The target is a DUF736 domain-containing protein from Sphingopyxis.

Target sequence: MIIGTLTGSASHGFSGMIETVAYQAHITLESLPDFGGEDDPDWRILVGNPANEAEIGAGWNRTLAGHPYIEIMIDDPGLPAPLYAHLTQRLPDKRKYSIRWIRGDDGE

Starting nanobody, numbered sequentially along the chain: QVQLQESGGGLVQAGGSLRLSCAASGSTSSILKMGWYRQAPGKEREFVAGILLLGIAYYADSVKGRFTISRDNDTVYLQMNSLKPEDTAVYYCAAGATRGGDRTDYVIYWGQGTQVTVSS

Predicted starting complex, target first:
């Protein structure tokens, strides 16, 4: 299920809308400094706020069958459980990424 | 400008446990991650564990399953279980933070270090 669209790149970060019936937010993915650990998150996920930004999740660069994607997790008090999704490039626009919601165990 | 204060080091027998603490102060809103590194005599400083503000933890392979990092506001803890003599080192708290207005320009702040000694 596609639940939104982001614009950007791995070198500049991403921003856009996640929109479901119950959850609507403008989110930003920003890169993180490398601490060198296994499973070190590559991205933090933020929502905008006039006073402060709030961190609501993280992302990891992944590869499946030679195809890169970004795994994201959003853990927000407005959600009944952590939301997992995959960000995949939506050609022909190389800067457009679809947010694909992942429910349960997905062997992709 | 971030200051880090470690505590909780000491001497423990192999198989024992210790809990390290690190309190951050100063410009703590610029911190993106906190974590622990260690340095044994004659070796380079190595990563041990890290944690995001949201609480996502990650570890070096050598400590995975034995050490647990956790966070309470600006204080980070390292619970070290099943300690081995190889874990003997000075443990440093670290904070990765943005520098000025450039959100892609990072600096790592370091604590003074706390000695952990694991006797056989």
């Amino acid at each position: 299920m596609i639940i939104g669209t982001l614009t950007g790149s791995a070198s500049h970060g991403f921003s856009g809308m996640i929109e479901t019936v119950a959850y609507q937010a403008h989110i930003t993915l920003e890169s993180l400094p490398d601490f060198g650990g296994e499973d070190d998150p590559d991205w933090r996920i933020l929502v905008g706020n006039p006073a402060n930004e709030a961190e609501i999740g993280a992302g990891w660069n992944r590869t499946l069958a030679g195809h890169p994607y970004i795994e994201i997790m959003i853990d927000d008090p407005g959600l009944p459980a952590p939301l997992y999704a995959h960000l995949t490039q939506r050609l022909p626009d190389k800067r457009k990424y679809s947010i694909r919601w992942i429910r349960g165990d997905d062997g992709e | 400008q971030v200051q880090l204060q470690e505590s909780g080091g000491g001497l423990v027998q192999a198989g024992g446990s210790l809990r390290l603490s690190c309190a951050a102060s100063g410009s703590t809103s610029s911190i993106l991650k906190m974590g622990w590194y260690r340095q044994a005599p004659g070796k380079e400083r190595e990563f041990v564990a890290g944690i995001l503000l949201l609480g996502i933890a990650y570890y070096a392979d050598s400590v995975k399953g034995r050490f647990t990092i956790s966070r309470d506001n600006d204080t980070v803890y390292l619970q070290m279980n099943s300690l081995k003599p190889e874990d003997t080192a000075v443990y440093y708290c670290a904070a990765g933070a943005t520098r000025g207005g450039d959100r892609t320009d990072y600096v790592i702040y370091w604590g003074q270090g706390t000695q952990v000694t694991v006797s056989s």

All structures and changes in binding here were predicted, and none was measured.

## Mutant 1

K33→Y/L52→R/L54→D replaced a CDR1 lysine salt-bridged to target D40, plus CDR2 leucines resting on target L32/P41 and E55/G57, respectively. The predicted grip was far looser than that of the parent, the starting nanobody. No reliable pose emerged, but losing the salt bridge and putting aspartate beside target E55 were plausible costs.

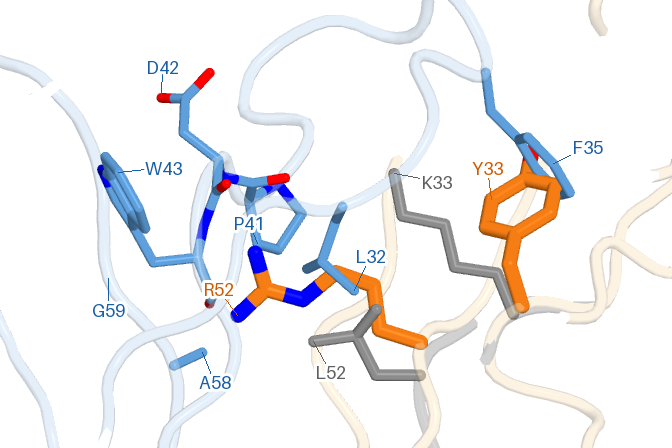
K33→Y/L52→R overlaid on the parent pose near target L32, F35 and P41, with old side chains gray, new ones orange and target residues blue. Here and below, any dashes link polar atoms that lie close in one sampled model; some don't hold up in repeat predictions, and the text doesn't count them.

## Mutant 2

K33→R/R103→K/I108→D altered that same lysine, a CDR3 arginine salt-bridged to target E30 and E53, and an isoleucine without steady target contact. The prediction placed it far below the parent. Its placement was uncertain. Both positive charges survived, so side-chain geometry or the added aspartate may have mattered.

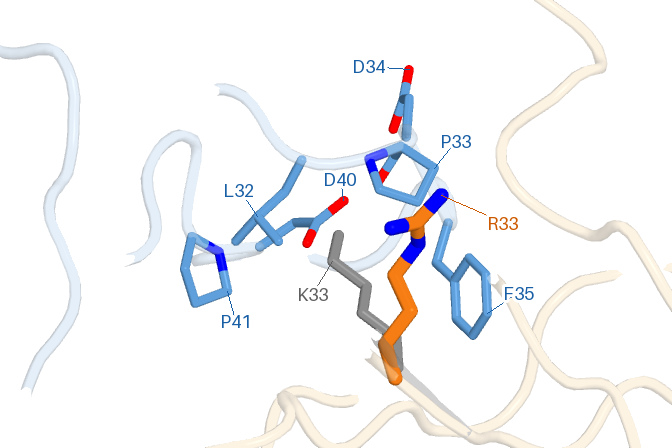
K33→R overlaid on the parent pose near target P33, F35 and D40.

## Mutant 3

In G50→V/Y58→K/G96→M/Y106→H, both glycines had grazed target F35. Binder Y58 had lain against target F35 and D39–P41, while binder Y106 had hydrogen-bonded to target S31 and covered target L32/P33. The combination severely impaired predicted binding. With no dependable pose, I could only suspect crowding at the glycine sites or lost tyrosine packing.

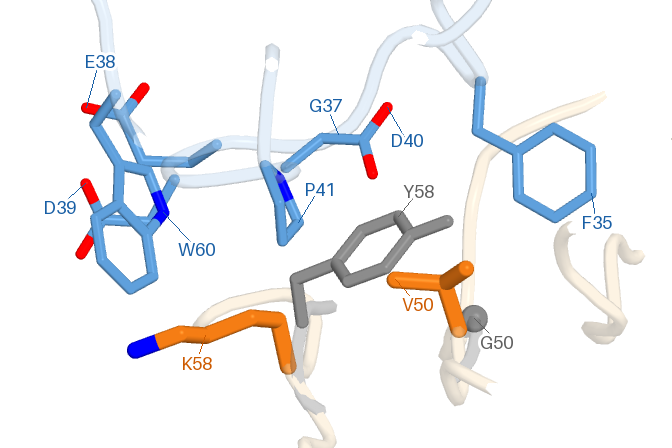
Y58→K/G50→V near target F35, D40 and P41.

## Mutant 4

L52→A/L54→Y/Y58→L/Y59→F changed CDR2 residues touching target L32, E55, F35 and, faintly, E38, respectively. The computed affinity trailed the parent's by a wide margin. The complex could not be modelled with confidence, though shrinking binder L52 and Y58 probably removed useful nonpolar surface.

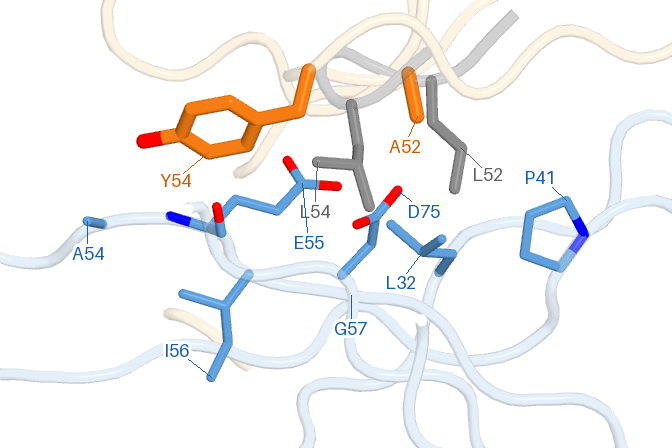
L54→Y/L52→A near target L32, P41 and E55.

## Mutant 5

K33→P/L53→N/L54→I/Y106→V replaced the lysine paired with target D40, the leucines whose backbones hydrogen-bonded to target E55, and the tyrosine over target S31–P33. This set was predicted to improve binding, and it became the parent.

The pose shifted. Binder P33 met target L32 and R44, and binder V106 sat on target S31–P33. Binder N53 and I54 kept the backbone bonds, with the asparagine now also leaning on target E55 and the isoleucine reaching target I56. Elsewhere, binder I31 and T98 gained hydrogen bonds to target R44 and E30, respectively. Binder Y37 lost its bond to target F35, and binder L32 left target L32/P33.

A better overall fit apparently outweighed the lost salt bridge, perhaps helped by proline stiffening CDR1. No single substitution could be credited.

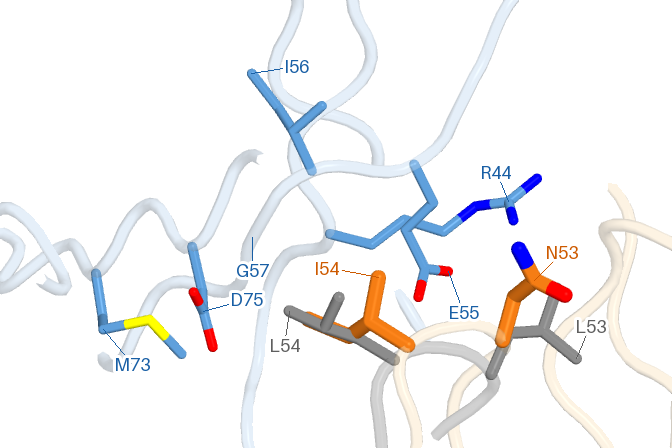
L54→I/L53→N near target E55, I56 and G57.

## Mutant 6

L32→H/G96→E/V106→F changed a leucine brushing target R44, a glycine brushing target P33, and the valine on target S31–P33. Against the target, it performed far worse than the parent in the prediction. No convincing pose was found. Added bulk and charge may have suited the small nonpolar patch around target P33 poorly.

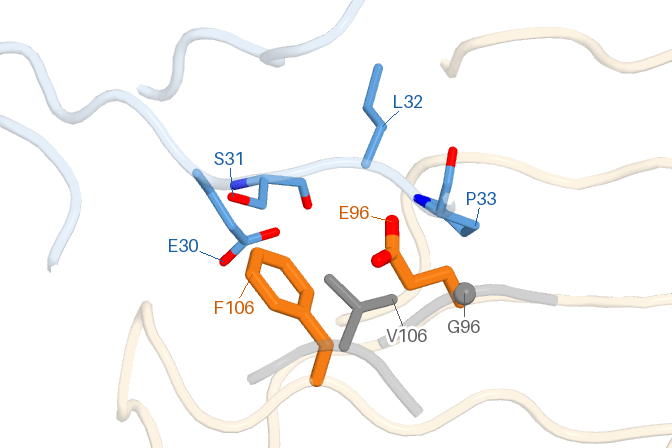
V106→F/G96→E overlaid on the parent pose near target S31, L32 and P33.

## Mutant 7

G96→A/R103→S/T104→V enlarged the glycine near target P33 and replaced the arginine bridging target E30 and E53. It also changed a threonine that hydrogen-bonded to the target S11 backbone and touched target H12, S31 and W43. The modelled grip was much looser than before. The pose was unresolved, but serine could not form salt bridges and valine lacked threonine's hydroxyl, both likely costs.

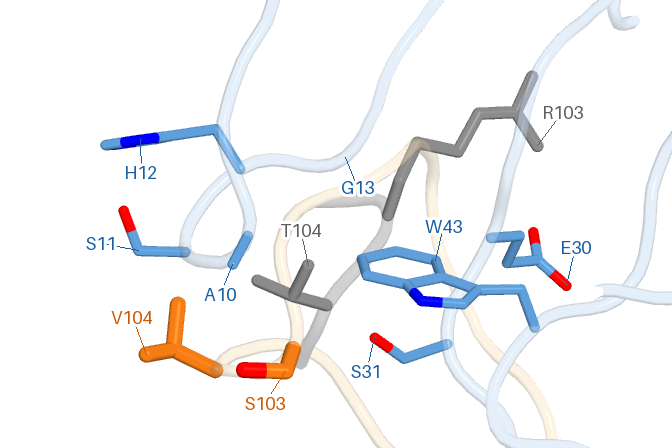
R103→S/T104→V overlaid on the parent pose near target S11, H12, E30 and W43.

## Mutant 8

N53→D/Y58→D/T98→I/R103→P altered the asparagine beside target E55, the tyrosine on target F35, D40 and P41, and the threonine and arginine engaging target E30. It ranked far below the parent in predicted binding. No trustworthy complex formed. Adding acids and removing an arginine probably clashed with this acidic surface.

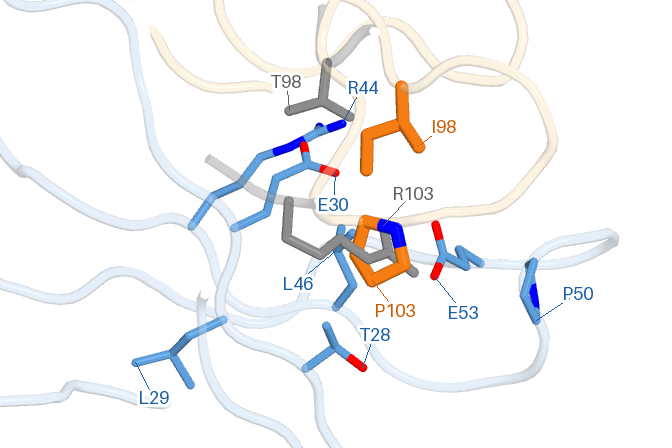
R103→P/T98→I overlaid on the parent pose near target T28, E30 and E53.

## Mutant 9

P33→Y/R103→D/V106→K replaced the proline against target L32 and R44, the arginine bridging target E30 and E53, and the valine on target S31–P33. These changes sharply impaired modelled binding. Although the pose was uncertain, reversing the charge at binder position 103 could have turned attraction into repulsion.

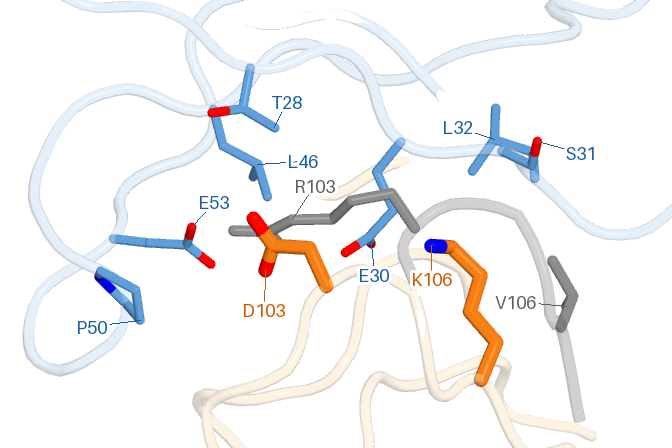
R103→D/V106→K overlaid on the parent pose near target E30, L32 and E53.

## Mutant 10

L52→K/Y58→H/V106→H changed residues resting on target L32, F35 and S31–P33, respectively. The expected affinity fell far short of the parent's. There was no reliable pose to inspect, but more polar side chains presumably covered these largely nonpolar spots less well.

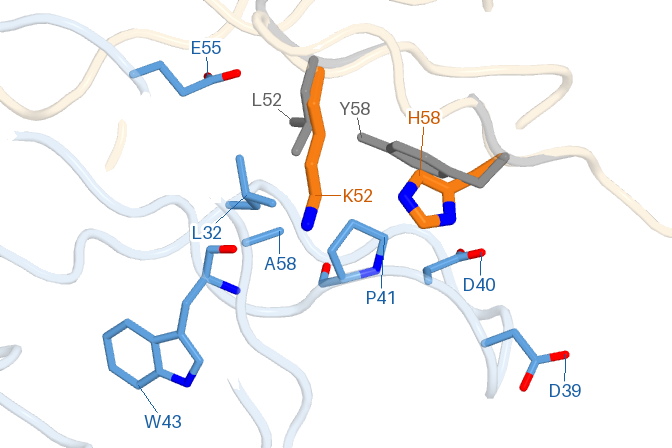
L52→K/Y58→H overlaid on the parent pose near target L32, D40 and P41.

## Mutant 11

N53→T/Y58→K/R103→N replaced the asparagine at target E55, the tyrosine over target F35, D40 and P41, and the arginine at target E30 and E53. It was predicted to impair binding greatly. Its position on the target stayed uncertain. Any attraction between the lysine and target D40 seemingly failed to offset the lost ring and salt bridges.

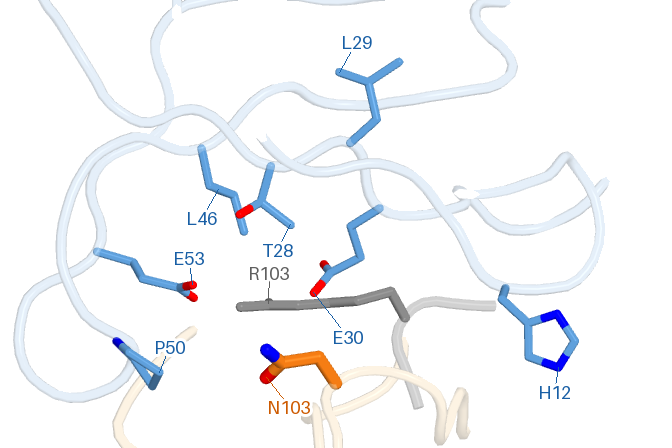
R103→N overlaid on the parent pose near target T28, E30 and E53.

## Mutant 12

I56→V/G96→S/V106→I changed an isoleucine against target W60 and M73, the glycine skimming target P33, and the valine on target S31–P33. Against the target, it was computed to perform better than the parent, and it took over that role.

Binder V56 made only light contact with target P41, W60 and M73. Binder S96 now pressed against target P33, and binder I106 kept the valine's partners. Slightly larger side chains may have filled space around target P33, although none of the substitutions was tested alone.

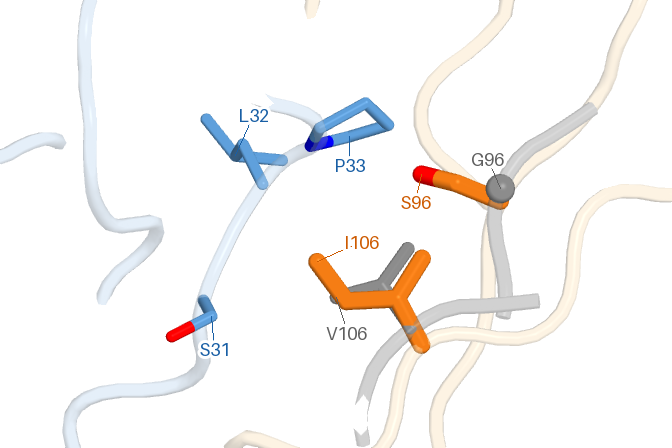
V106→I/G96→S near target S31, L32 and P33.

## Mutant 13

P33→E/L52→V/Y58→V altered the proline and leucine that both touched target L32, along with the tyrosine on target F35, D40 and P41. The predicted grip loosened greatly. No credible pose resulted. The shorter valines may have left gaps, while glutamate brought charge next to a target leucine.

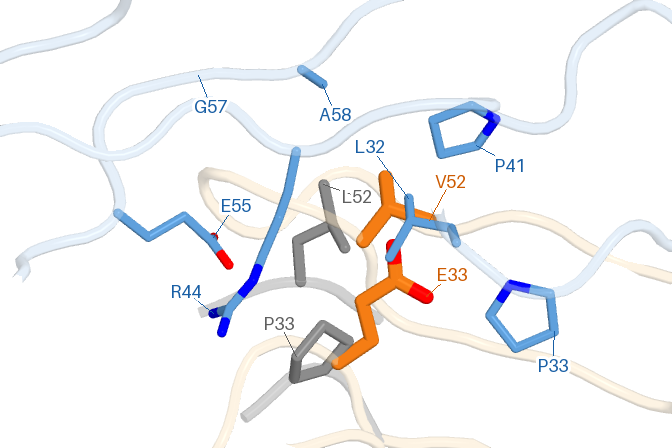
P33→E/L52→V overlaid on the parent pose near target L32, P41 and R44.

## Mutant 14

S29→G/Y59→W/I106→D replaced a serine hydrogen-bonded to the target P50 backbone, a tyrosine just reaching target D40, and the isoleucine on target S31–P33. The calculation put it far beneath the parent. Without a dependable pose, I suspected the missing hydroxyl and the cost of burying aspartate against target L32/P33.

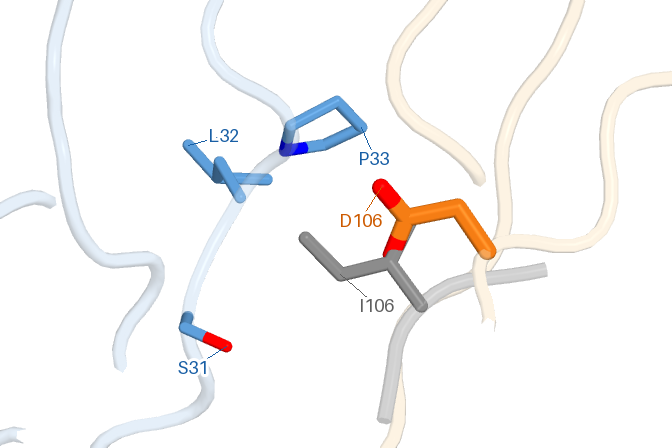
I106→D near target S31, L32 and P33.

## Mutant 15

S30→H/P33→I/Y58→D/D102→E changed a serine hydrogen-bonded to target R44, the proline on target L32 and R44, the tyrosine over target F35, and an aspartate grazing target S11 and H12. Together they badly impaired predicted binding.

The pose moved, and binder H30 and E102 had no steady contacts. Binder I33 sat on target P33 and F35, while binder D58 hydrogen-bonded to the target E38–D40 backbone but lay near the like charge of target D40. Binder Y37 regained its bond to target F35, but binder I31 and N53 lost theirs to target R44 and E55. Those losses probably outweighed the new bonds.

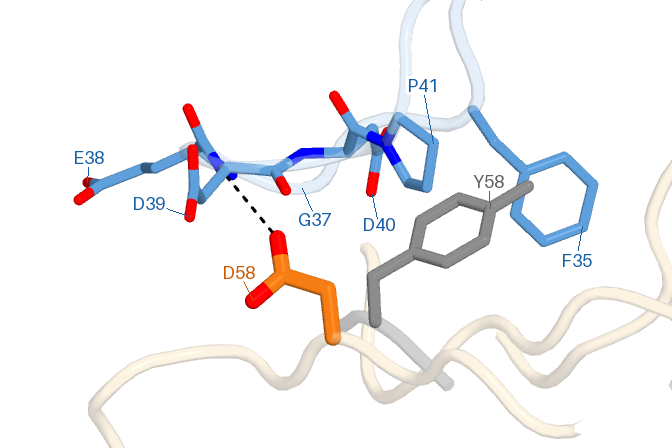
Y58→D near target F35, E38, D39 and D40.

## Mutant 16

S30→T/S96→G/I106→T altered the serine touching target R44 and E53, the serine against target P33, and the isoleucine on target S31–P33. The computed affinity lagged far behind the parent's.

Binder T30 made no steady contact, binder G96 only skimmed target P33, and binder T106 no longer reached target L32. Binder F47 gained contact with target G37, but binder D61 came close to target E38, a like charge. The lost hydrogen bond to target R44 and thinner packing likely both hurt.

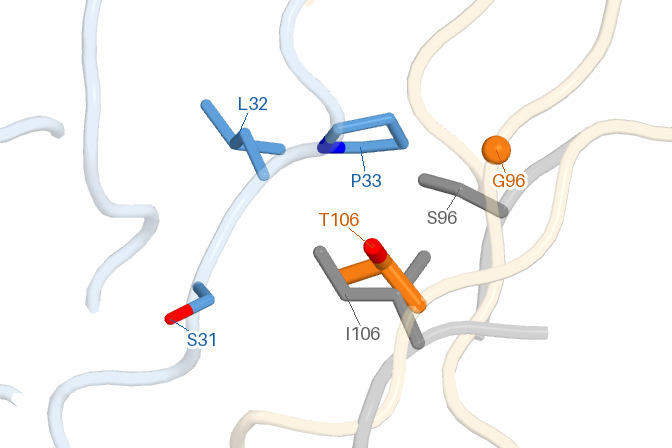
I106→T/S96→G near target S31, L32 and P33.

## Mutant 17

S29→G/I54→M/Y58→R/T98→S changed residues contacting target P50/A51, E55–G57, F35/D40/P41 and E30, respectively. It was predicted to weaken binding substantially.

Binder M54 kept its contacts and reached target M73, binder R58 added a salt bridge to target D40, and binder S98 still bonded to target E30. However, binder G29 lost its hold on the target, and binder I106 slipped off target L32. With gains on both sides of the ledger as well as losses, the contacts did not readily explain so large a drop.

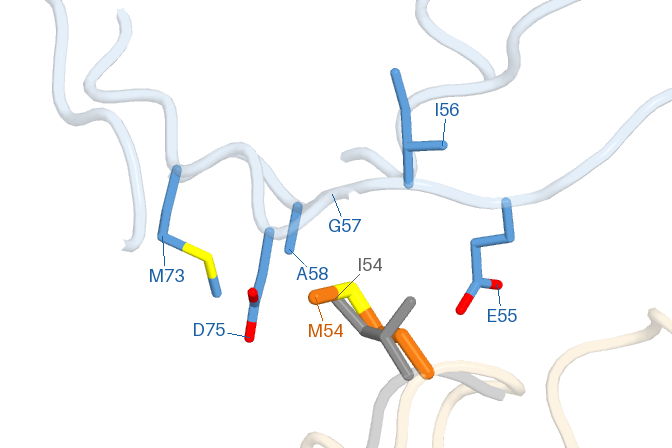
I54→M near target E55, I56, G57 and M73.

## Mutant 18

Y58→E/S96→E/R103→Y replaced the tyrosine beside target D40, the serine on target P33, and the arginine bridging target E30 and E53. Against the target, its predicted performance was far worse than the parent's. No reliable pose emerged, and the swing toward negative charge was again a likely reason.

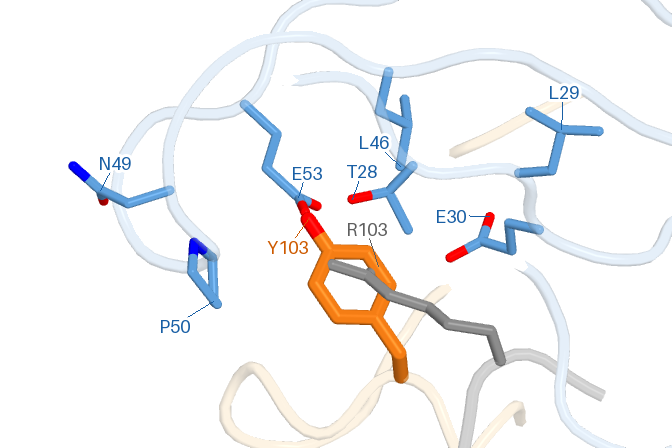
R103→Y overlaid on the parent pose near target T28, E30 and E53.

## What the predictions favored

The best design was mutant 12, carrying K33→P/L53→N/L54→I/I56→V/G96→S/Y106→I relative to the start. It was predicted to bind better than the starting nanobody, with a moderately confident interface.

Final sequence: QVQLQESGGGLVQAGGSLRLSCAASGSTSSILPMGWYRQAPGKEREFVAGILNIGVAYYADSVKGRFTISRDNDTVYLQMNSLKPEDTAVYYCAASATRGGDRTDIVIYWGQGTQVTVSS

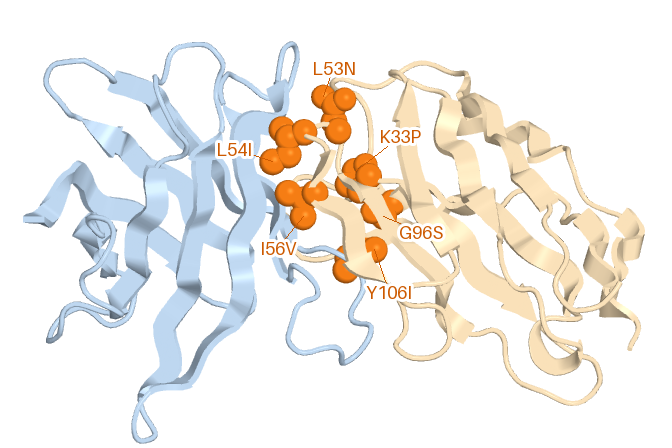
The final complex, with the target pale blue, the binder pale orange and side chains differing from the start as orange spheres.

Substitutions always came in groups, so these preferences were inferred. Around target L32 and P33, the predictions favored compact, uncharged binder residues: proline at 33, leucine at 52, serine at 96 and a branched aliphatic at 106. Binder N53 and I54 held target E55 through their backbones, with the isoleucine also covering target I56 and G57.

Every mutant replacing binder Y58 or R103 fared far worse, which argued for keeping the tyrosine over target F35, D40 and P41 and the arginine between target E30 and E53. The favored design also kept binder hydroxyls at S29, S30, T98 and T104, for hydrogen bonds to target P50, R44, E30 and S11, respectively.

The predictions disfavored new acids facing this acidic surface, and charge or added bulk against target L32/P33. Adding a salt bridge did not guarantee a gain, and the best design had given one up.